Nanobody design against a Streptomyces GFA family protein

The target is a GFA family protein from Streptomyces: MTSPTPAVTTPLSGACQCGKIQFTVAGEPDYPHTCSCRDCQRLSGAPMMSWASFPLDGLAWSGGEPSWHYTWPDSKRGFCPNCGSQVCVLDDGATTIALTLSALGNPPELVPVNQSFRENAVPWLPQVPDTRDRLHS

The starting nanobody, numbered sequentially along its chain: EVQLVESGGGLVQPGGSLRLSCAASGFTLSDYYISWVRQAPGKGLEWIGRIETDGEIYYNPSLKSLVTISRDNSKNTLYLQMNSLRAEDTATYYCARPKSHHTGKYYWGQGTTVTVSS

In silico complex, binder last:
Amino acid sequence: MTSPTPAVTTPLSGACQCGKIQFTVAGEPDYPHTCSCRDCQRLSGAPMMSWASFPLDGLAWSGGEPSWHYTWPDSKRGFCPNCGSQVCVLDDGATTIALTLSALGNPPELVPVNQSFRENAVPWLPQVPDTRDRLHS
Amino acid sequence: EVQLVESGGGLVQPGGSLRLSCAASGFTLSDYYISWVRQAPGKGLEWIGRIETDGEIYYNPSLKSLVTISRDNSKNTLYLQMNSLRAEDTATYYCARPKSHHTGKYYWGQGTTVTVSS
Repeated sequence: MTSPTPAVTTPLSGACQCGKIQFTVAGEPDYPHTCSCRDCQRLSGAPMMSWASFPLDGLAWSGGEPSWHYTWPDSKRGFCPNCGSQVCVLDDGATTIALTLSALGNPPELVPVNQSFRENAVPWLPQVPDTRDRLHS
Repeated sequence: EVQLVESGGGLVQPGGSLRLSCAASGFTLSDYYISWVRQAPGKGLEWIGRIETDGEIYYNPSLKSLVTISRDNSKNTLYLQMNSLRAEDTATYYCARPKSHHTGKYYWGQGTTVTVSS
């Protein structure tokens, strides 16, 4: 049995590399994980990205808002148009937003509990084990 | 809304072939990543392969020689062709679409059962 996401003090602050996008996010984080899908690898130039979801109504942008790129008809990636940093993913109509752990400064309390699309992972990097509490359907 | 309905399962002799279908409704199948997954009795889920939005197909390397995934966009249907079936291929076969890139949640069909008699 894996524990729920460890308690983390909110609000958290986050930013893109150049600082033109800045935000705070409050509320309970959910599902810290890595992702090895093609979109994550190509958009970041890294072998995986890392994410956690937060209530959308707890997010406040400061400075500029991200630019958006739809990867599916109803799901878009937010990035900084000045520095290229990948910041978030948002589904149309959702009540949560996923933020990159890197934009949040890699808080040590947000430990990935799974690796999505592990079949796309590079073979030279150990994968994150599935430590979630439940059998998934 | 979003539904996936698998069909084409049944009893087959070892060495035989089957083609499974996954009829999608509520979304355009070519706009999303779609996977075939199977579950043998008493075992965990095993990923078979996935078709990407651009039509590129990735296979589980251990199954690649046995299966072929294809898509008919005019019927909004995904197919799994299985050849040279063995007793260990007995399983319930599902198609699955992620609900999003980031939630780890999927839309699943009810599955279609393939039994390979030994």

All structures and binding outcomes here are computed predictions, not measurements.

What happens when the starting binder, the first parent sequence, changes tyrosine 32 to threonine, glutamate 56 to aspartate, tyrosine 58 to arginine and serine 100 to proline?

Prediction: The candidate ranks far worse and is dropped. In the parent sequence, Tyr32 rests on target Trp72 and Pro73 and hydrogen-bonds to target Asp74, while Glu56 and Tyr58 engage target Arg38. The candidate cannot be placed reliably on the target, so its contacts are unknown and no single change can be blamed.

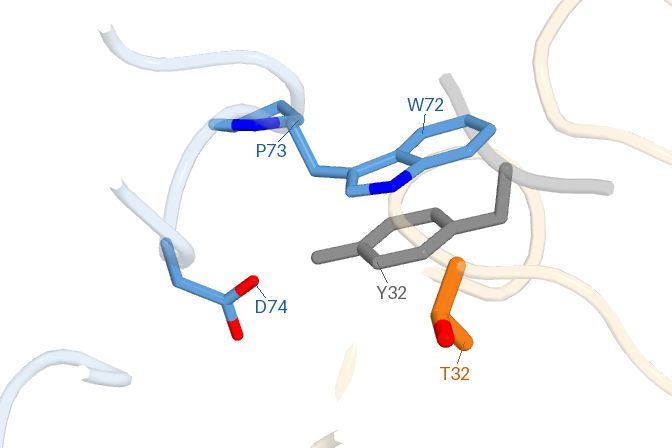
Tyrosine 32 to threonine beside target Trp72, Pro73 and Asp74, with the old side chain gray, the new one orange and target residues blue. Throughout, dashed lines are the polar contacts of just the one model drawn; the text follows the consensus of the predictions, so the two can differ.

How does the binder fare with tyrosine 32 to phenylalanine, tyrosine 33 to asparagine, arginine 50 to glycine and serine 100 to lysine?

Prediction: Modelled affinity is far lower, and the parent sequence stays. No trustworthy complex emerges. The changes remove the Tyr33 ring that lies against target Cys37, Trp72 and Phe117, along with the salt bridge from Arg50 to target Glu119. Losing both aromatic contact and charge pairing may be too costly.

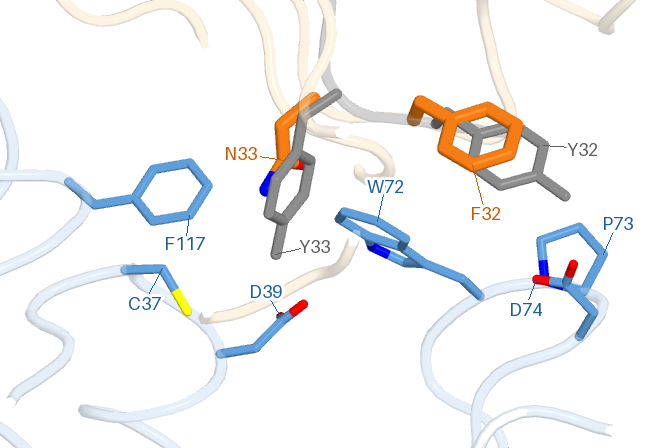
Tyrosine 33 to asparagine and tyrosine 32 to phenylalanine, near target Asp39, Trp72, Asp74 and Phe117.

What about tyrosine 58 to tryptophan, proline 98 to phenylalanine, histidine 101 to aspartate and threonine 103 to phenylalanine?

Prediction: This set is predicted to weaken binding and is not kept. Trp58 touches target Asn120 instead of Arg38, Phe98 keeps the proline's partners, and Phe103 reaches target Ser53 and Ala98. Asp101 trades hydrogen bonds with target Thr71 and Arg77 for a salt bridge to that arginine, but sits near target Asp39. Repulsion between the two acids may contribute.

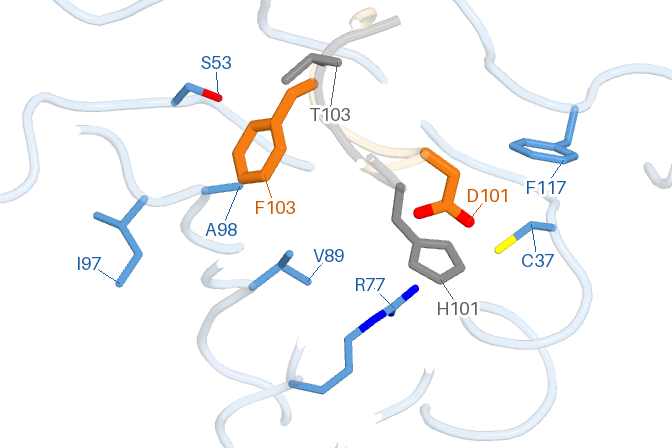
Histidine 101 to aspartate and threonine 103 to phenylalanine, with target Ser53, Arg77 and Ala98.

What follows from changing aspartate 31 to isoleucine and threonine 103 to valine?

Prediction: The pair ranks worse and is set aside. Binder position 31 still leans on target Pro73, and position 103 still only grazes target Tyr31. Nearby, binder His102 gains contact with target Trp51, while His101 loses its hydrogen bond to target Thr71. These small differences do not clearly explain the result.

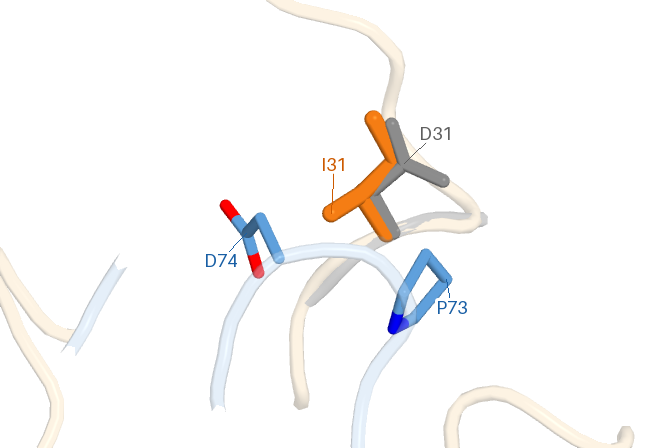
Aspartate 31 to isoleucine near target Pro73 and Asp74, with the old binder overlaid on the new pose.

How do tyrosine 32 to methionine, serine 100 to lysine, histidine 101 to valine and tyrosine 106 to isoleucine perform together?

Prediction: They are expected to weaken binding greatly, so none is retained. The binder's position becomes too uncertain to read contacts from. Valine cannot make the side-chain hydrogen bonds of His101, and methionine lacks the ring and hydroxyl of Tyr32, so either loss could matter.

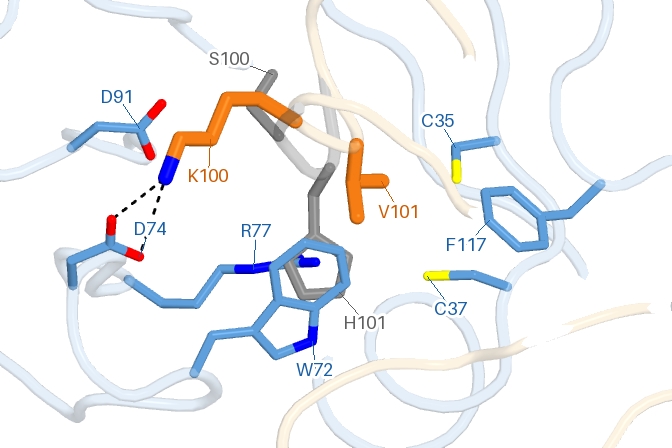
Histidine 101 to valine and serine 100 to lysine, near target Trp72, Arg77 and Asp91.

What is the effect of aspartate 31 to glutamate, glutamate 52 to tyrosine, threonine 53 to glutamate and glycine 104 to glutamate?

Prediction: Computed affinity is higher, and this candidate becomes the parent sequence. Glu31 stays on target Pro73. Tyr52 keeps the contact with target Arg38 and adds a hydrogen bond to target Asn120. Glu53, at a previously idle position, hydrogen-bonds to target Trp72, though it approaches the like-charged target Asp39. Where glycine made little contact, Glu104 hydrogen-bonds to target Asn114 and forms a salt bridge with target Arg132.

Elsewhere, binder Glu56 pairs with target Arg42 and Ser100 bonds to target Asp91, while His101 loses its bond to target Arg77. The wider polar network plausibly helps, but the credit belongs to the four changes as a group.

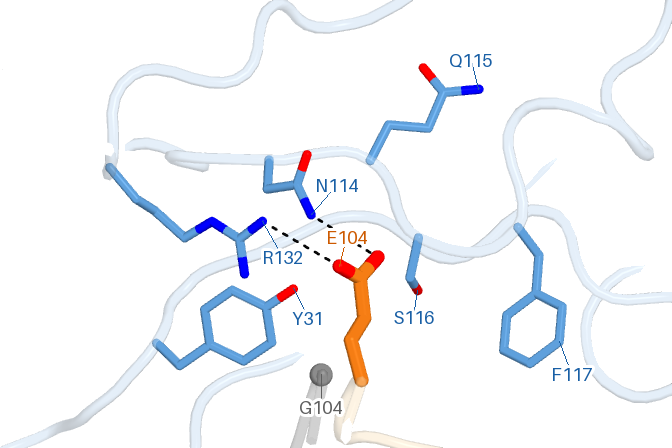
Glycine 104 to glutamate, with target Tyr31, Asn114 and Arg132.

What if tyrosine 32 to tryptophan is combined with glutamate 104 to threonine?

Prediction: This ranks far worse, leaving the parent sequence in place. No dependable binding arrangement is found. Threonine is uncharged and cannot keep the salt bridge to target Arg132, and tryptophan may fit poorly beside target Trp72 and Pro73. The two effects cannot be separated.

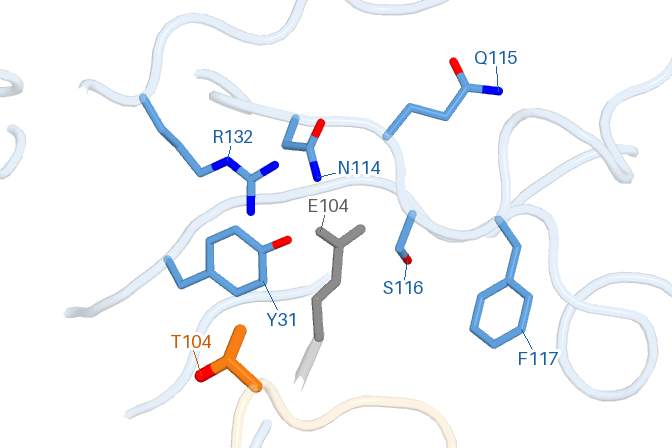
Glutamate 104 to threonine, near target Asn114, Phe117 and Arg132.

What does tyrosine 58 to glutamate do on its own?

Prediction: The change is predicted to strengthen binding and is carried forward. Tyr58 lay against target Arg38, whereas Glu58 hydrogen-bonds to target Asn120. Binder Tyr33 also gains a bond to the backbone of target Asp39, and Pro98 gains contact with target Phe117, although Glu104 loses its bond to target Asn114. A hydrogen-bond acceptor seems to suit this spot near the asparagine's amide better than a large ring.

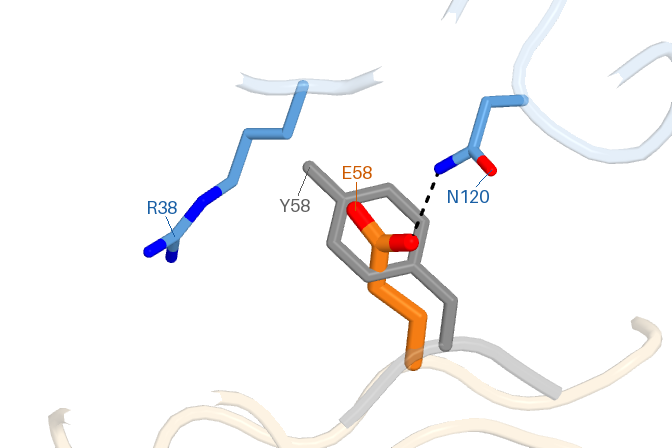
Tyrosine 58 to glutamate, with target Arg38 and Asn120.

Where does a candidate with glutamate 31 to valine, tyrosine 32 to methionine, tyrosine 33 to serine and serine 100 to methionine rank?

Prediction: It ranks far worse and is discarded. Both tyrosine rings that meet target Trp72 are gone, as are the hydroxyl groups available to target Asp39, Asp74 and Asp91. These losses are a likely cause, but there is no credible complex in which to check.

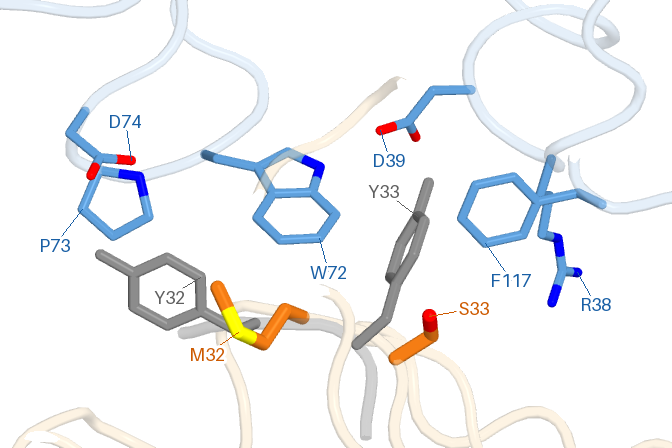
Tyrosine 32 to methionine and tyrosine 33 to serine, near target Asp39, Trp72, Asp74 and Phe117.

How does the binder respond to tyrosine 52 to glutamate with glutamate 53 to serine?

Prediction: Its predicted affinity is much lower, and neither change is kept. Glu52 still touches target Arg38 but lacks the tyrosine's hydrogen bond to target Asn120. Ser53 gives up the bond to target Trp72 and finds no lasting partner. Binder Pro98 also leaves target Phe117, and His102 loses a backbone hydrogen bond with target His33. The shorter side chains may simply not reach far enough.

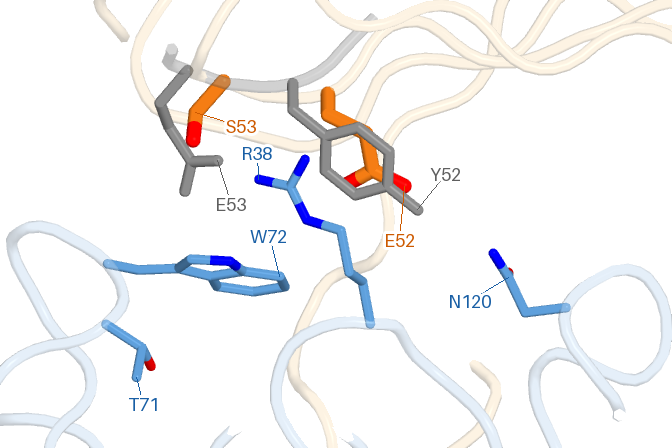
Tyrosine 52 to glutamate and glutamate 53 to serine, with target Arg38, Trp72 and Asn120.

What comes of changing glutamate 56 to aspartate?

Prediction: Modelled affinity is about the same, and the parent sequence keeps Glu56. Glutamate forms salt bridges with target Arg38 and Arg42, while the shorter aspartate holds only Arg38. Binder Glu104 meanwhile gains contact with target Tyr31. The bridge to target Arg42 appears to add little, or its loss is offset.

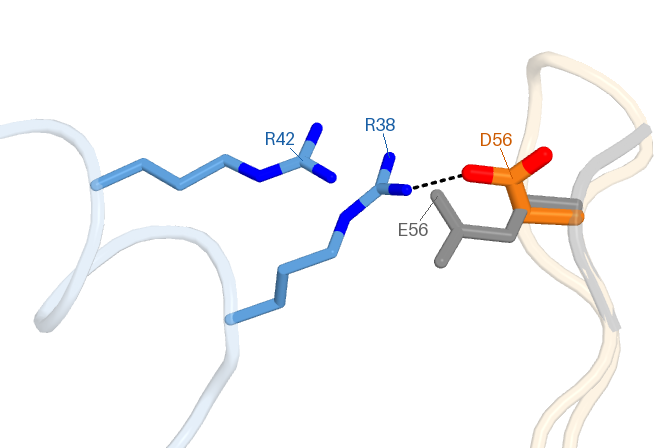
Glutamate 56 to aspartate, beside target Arg38 and Arg42.

What happens with glutamate 31 to isoleucine and histidine 101 to proline?

Prediction: The candidate ranks better and takes over as the parent sequence. Ile31 keeps the contact with target Pro73. Pro101 gives up the histidine's hydrogen bonds to target Asp39, Thr71 and Trp72, and nestles against target Trp72 and Ser75. Binder His102 now bonds to target Asp91, and Glu104 to the backbone of target Phe117. In exchange, Tyr32 loses its contact with target Pro73 and its bond to Asp74, and Tyr33 its bond to the backbone of target Asp39.

Proline restricts the backbone and may hold the CDR3 loop in a useful shape. Ile31 also appeared in an earlier candidate that ranked worse, but neither change is tested alone.

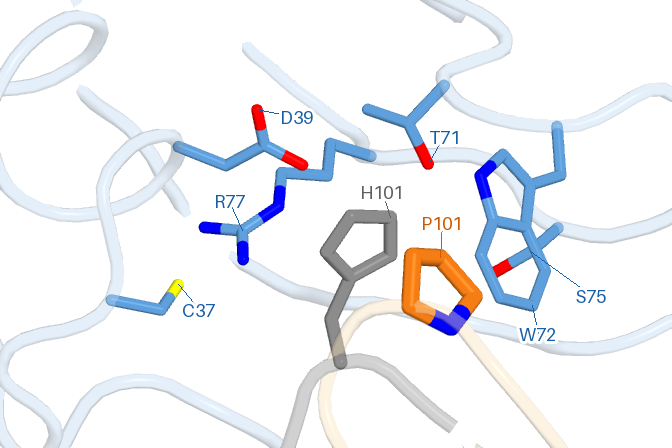
Histidine 101 to proline, among target Asp39, Thr71, Trp72 and Ser75.

How about tyrosine 52 to aspartate, glutamate 56 to aspartate, glutamate 104 to proline and tyrosine 106 to glutamate?

Prediction: Together they are predicted to weaken binding sharply, and the parent sequence stands. Both aspartates pair with target Arg38, but position 52 no longer bonds to target Asn120. Pro104 touches target Tyr31 in place of Ser116 and Phe117, and position 106 remains out of steady contact. The binder shifts, separating its Tyr33 from target Trp72 and its Arg50 from target Phe117, which suggests that the damage spreads beyond the changed positions.

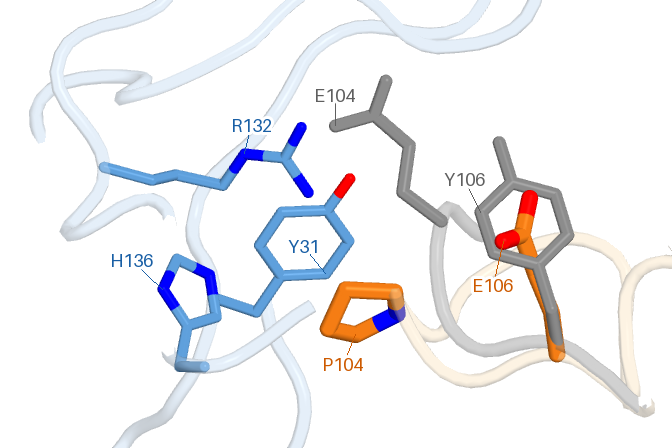
Glutamate 104 to proline and tyrosine 106 to glutamate near target Tyr31, Arg132 and His136, with the old binder overlaid on the new pose.

What does tyrosine 52 to aspartate do by itself?

Prediction: It ranks far worse and is not adopted. Asp52 gains a salt bridge with target Arg38, at the cost of the ring's contact there and the hydrogen bond to target Asn120. Binder Arg50 also loses its hold on target Phe117 and its salt bridge with target Glu119. Gains at binder Tyr32, Pro98 and His102 do not compensate. The tyrosine may support its neighbor Arg50, so a new charge pair can cost more than it brings.

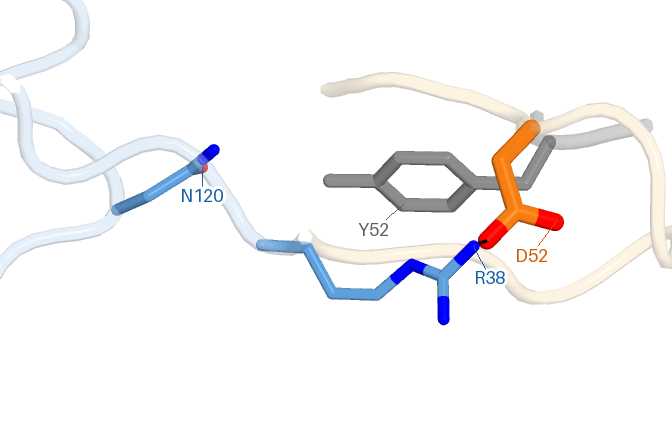
Tyrosine 52 to aspartate, with target Arg38 and Asn120.

What results from tyrosine 32 to serine with threonine 103 to leucine?

Prediction: Computed affinity is far lower, so the parent sequence is unchanged. Ser32 still meets target Trp72, and Leu103, like the threonine, only brushes target Phe117. Binder Glu53 loses its bond to target Trp72 and lies close to the acidic target Asp39, while target Phe117 trades contact with binder Glu104 for Pro98. Serine probably covers the tryptophan less well than a ring does, though the leucine may share the blame.

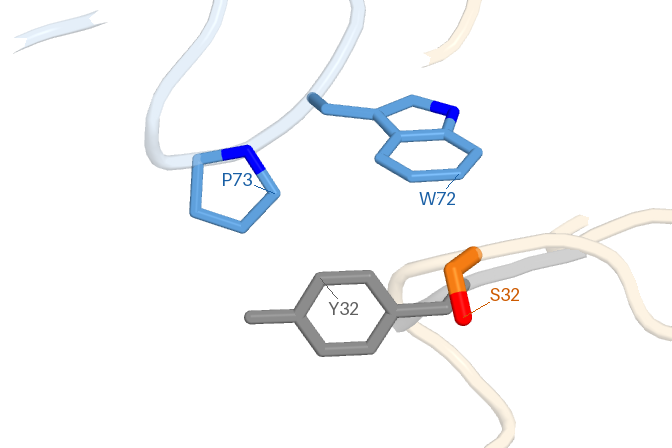
Tyrosine 32 to serine, beside target Trp72 and Pro73.

Which design ranks best overall?

It is the candidate carrying Ile31, Tyr52, Glu53, Glu58, Pro101 and Glu104. It ranks far better than the start, and its interface is predicted with confidence.

Its sequence is: EVQLVESGGGLVQPGGSLRLSCAASGFTLSIYYISWVRQAPGKGLEWIGRIYEDGEIEYNPSLKSLVTISRDNSKNTLYLQMNSLRAEDTATYYCARPKSPHTEKYYWGQGTTVTVSS

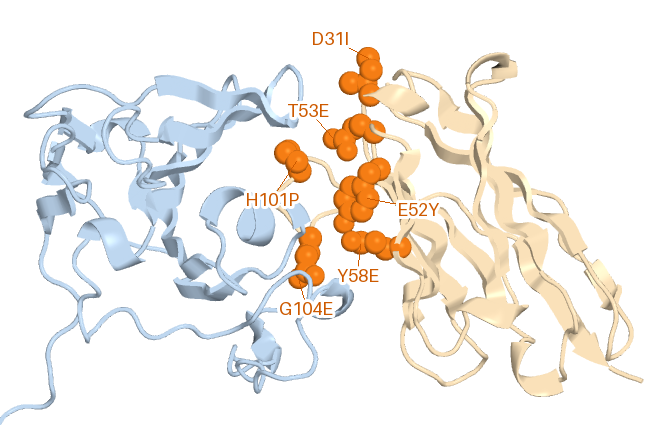
The final complex, with the target pale blue, the binder pale orange and side chains that differ from the start as orange spheres.

What does this target want from a binder?

The predictions favor rings around target Trp72, supplied by binder Tyr32, Tyr33, Pro98 and Pro101, with Tyr33 and Arg50 also covering target Phe117. In CDR2, they favor acids at 54 and 56 facing target Arg38, and arginine at 50 paired with target Glu119. Tyrosine at 52 and glutamate at 58 both hydrogen-bond to target Asn120, and these two preferences have the clearest support because single changes test them. In CDR3, the favored design uses polar Ser100 and His102 against target Asp91, and Glu104 against target Ser116 and Phe117, despite the nearby target Glu119.

The predictions argue against an acid at binder position 52, even with a target arginine within reach. Every candidate that replaces binder Tyr32, Tyr33, Arg50, Thr103 or Glu104 also ranks worse, though always with other changes present, so the cautious course is to keep them.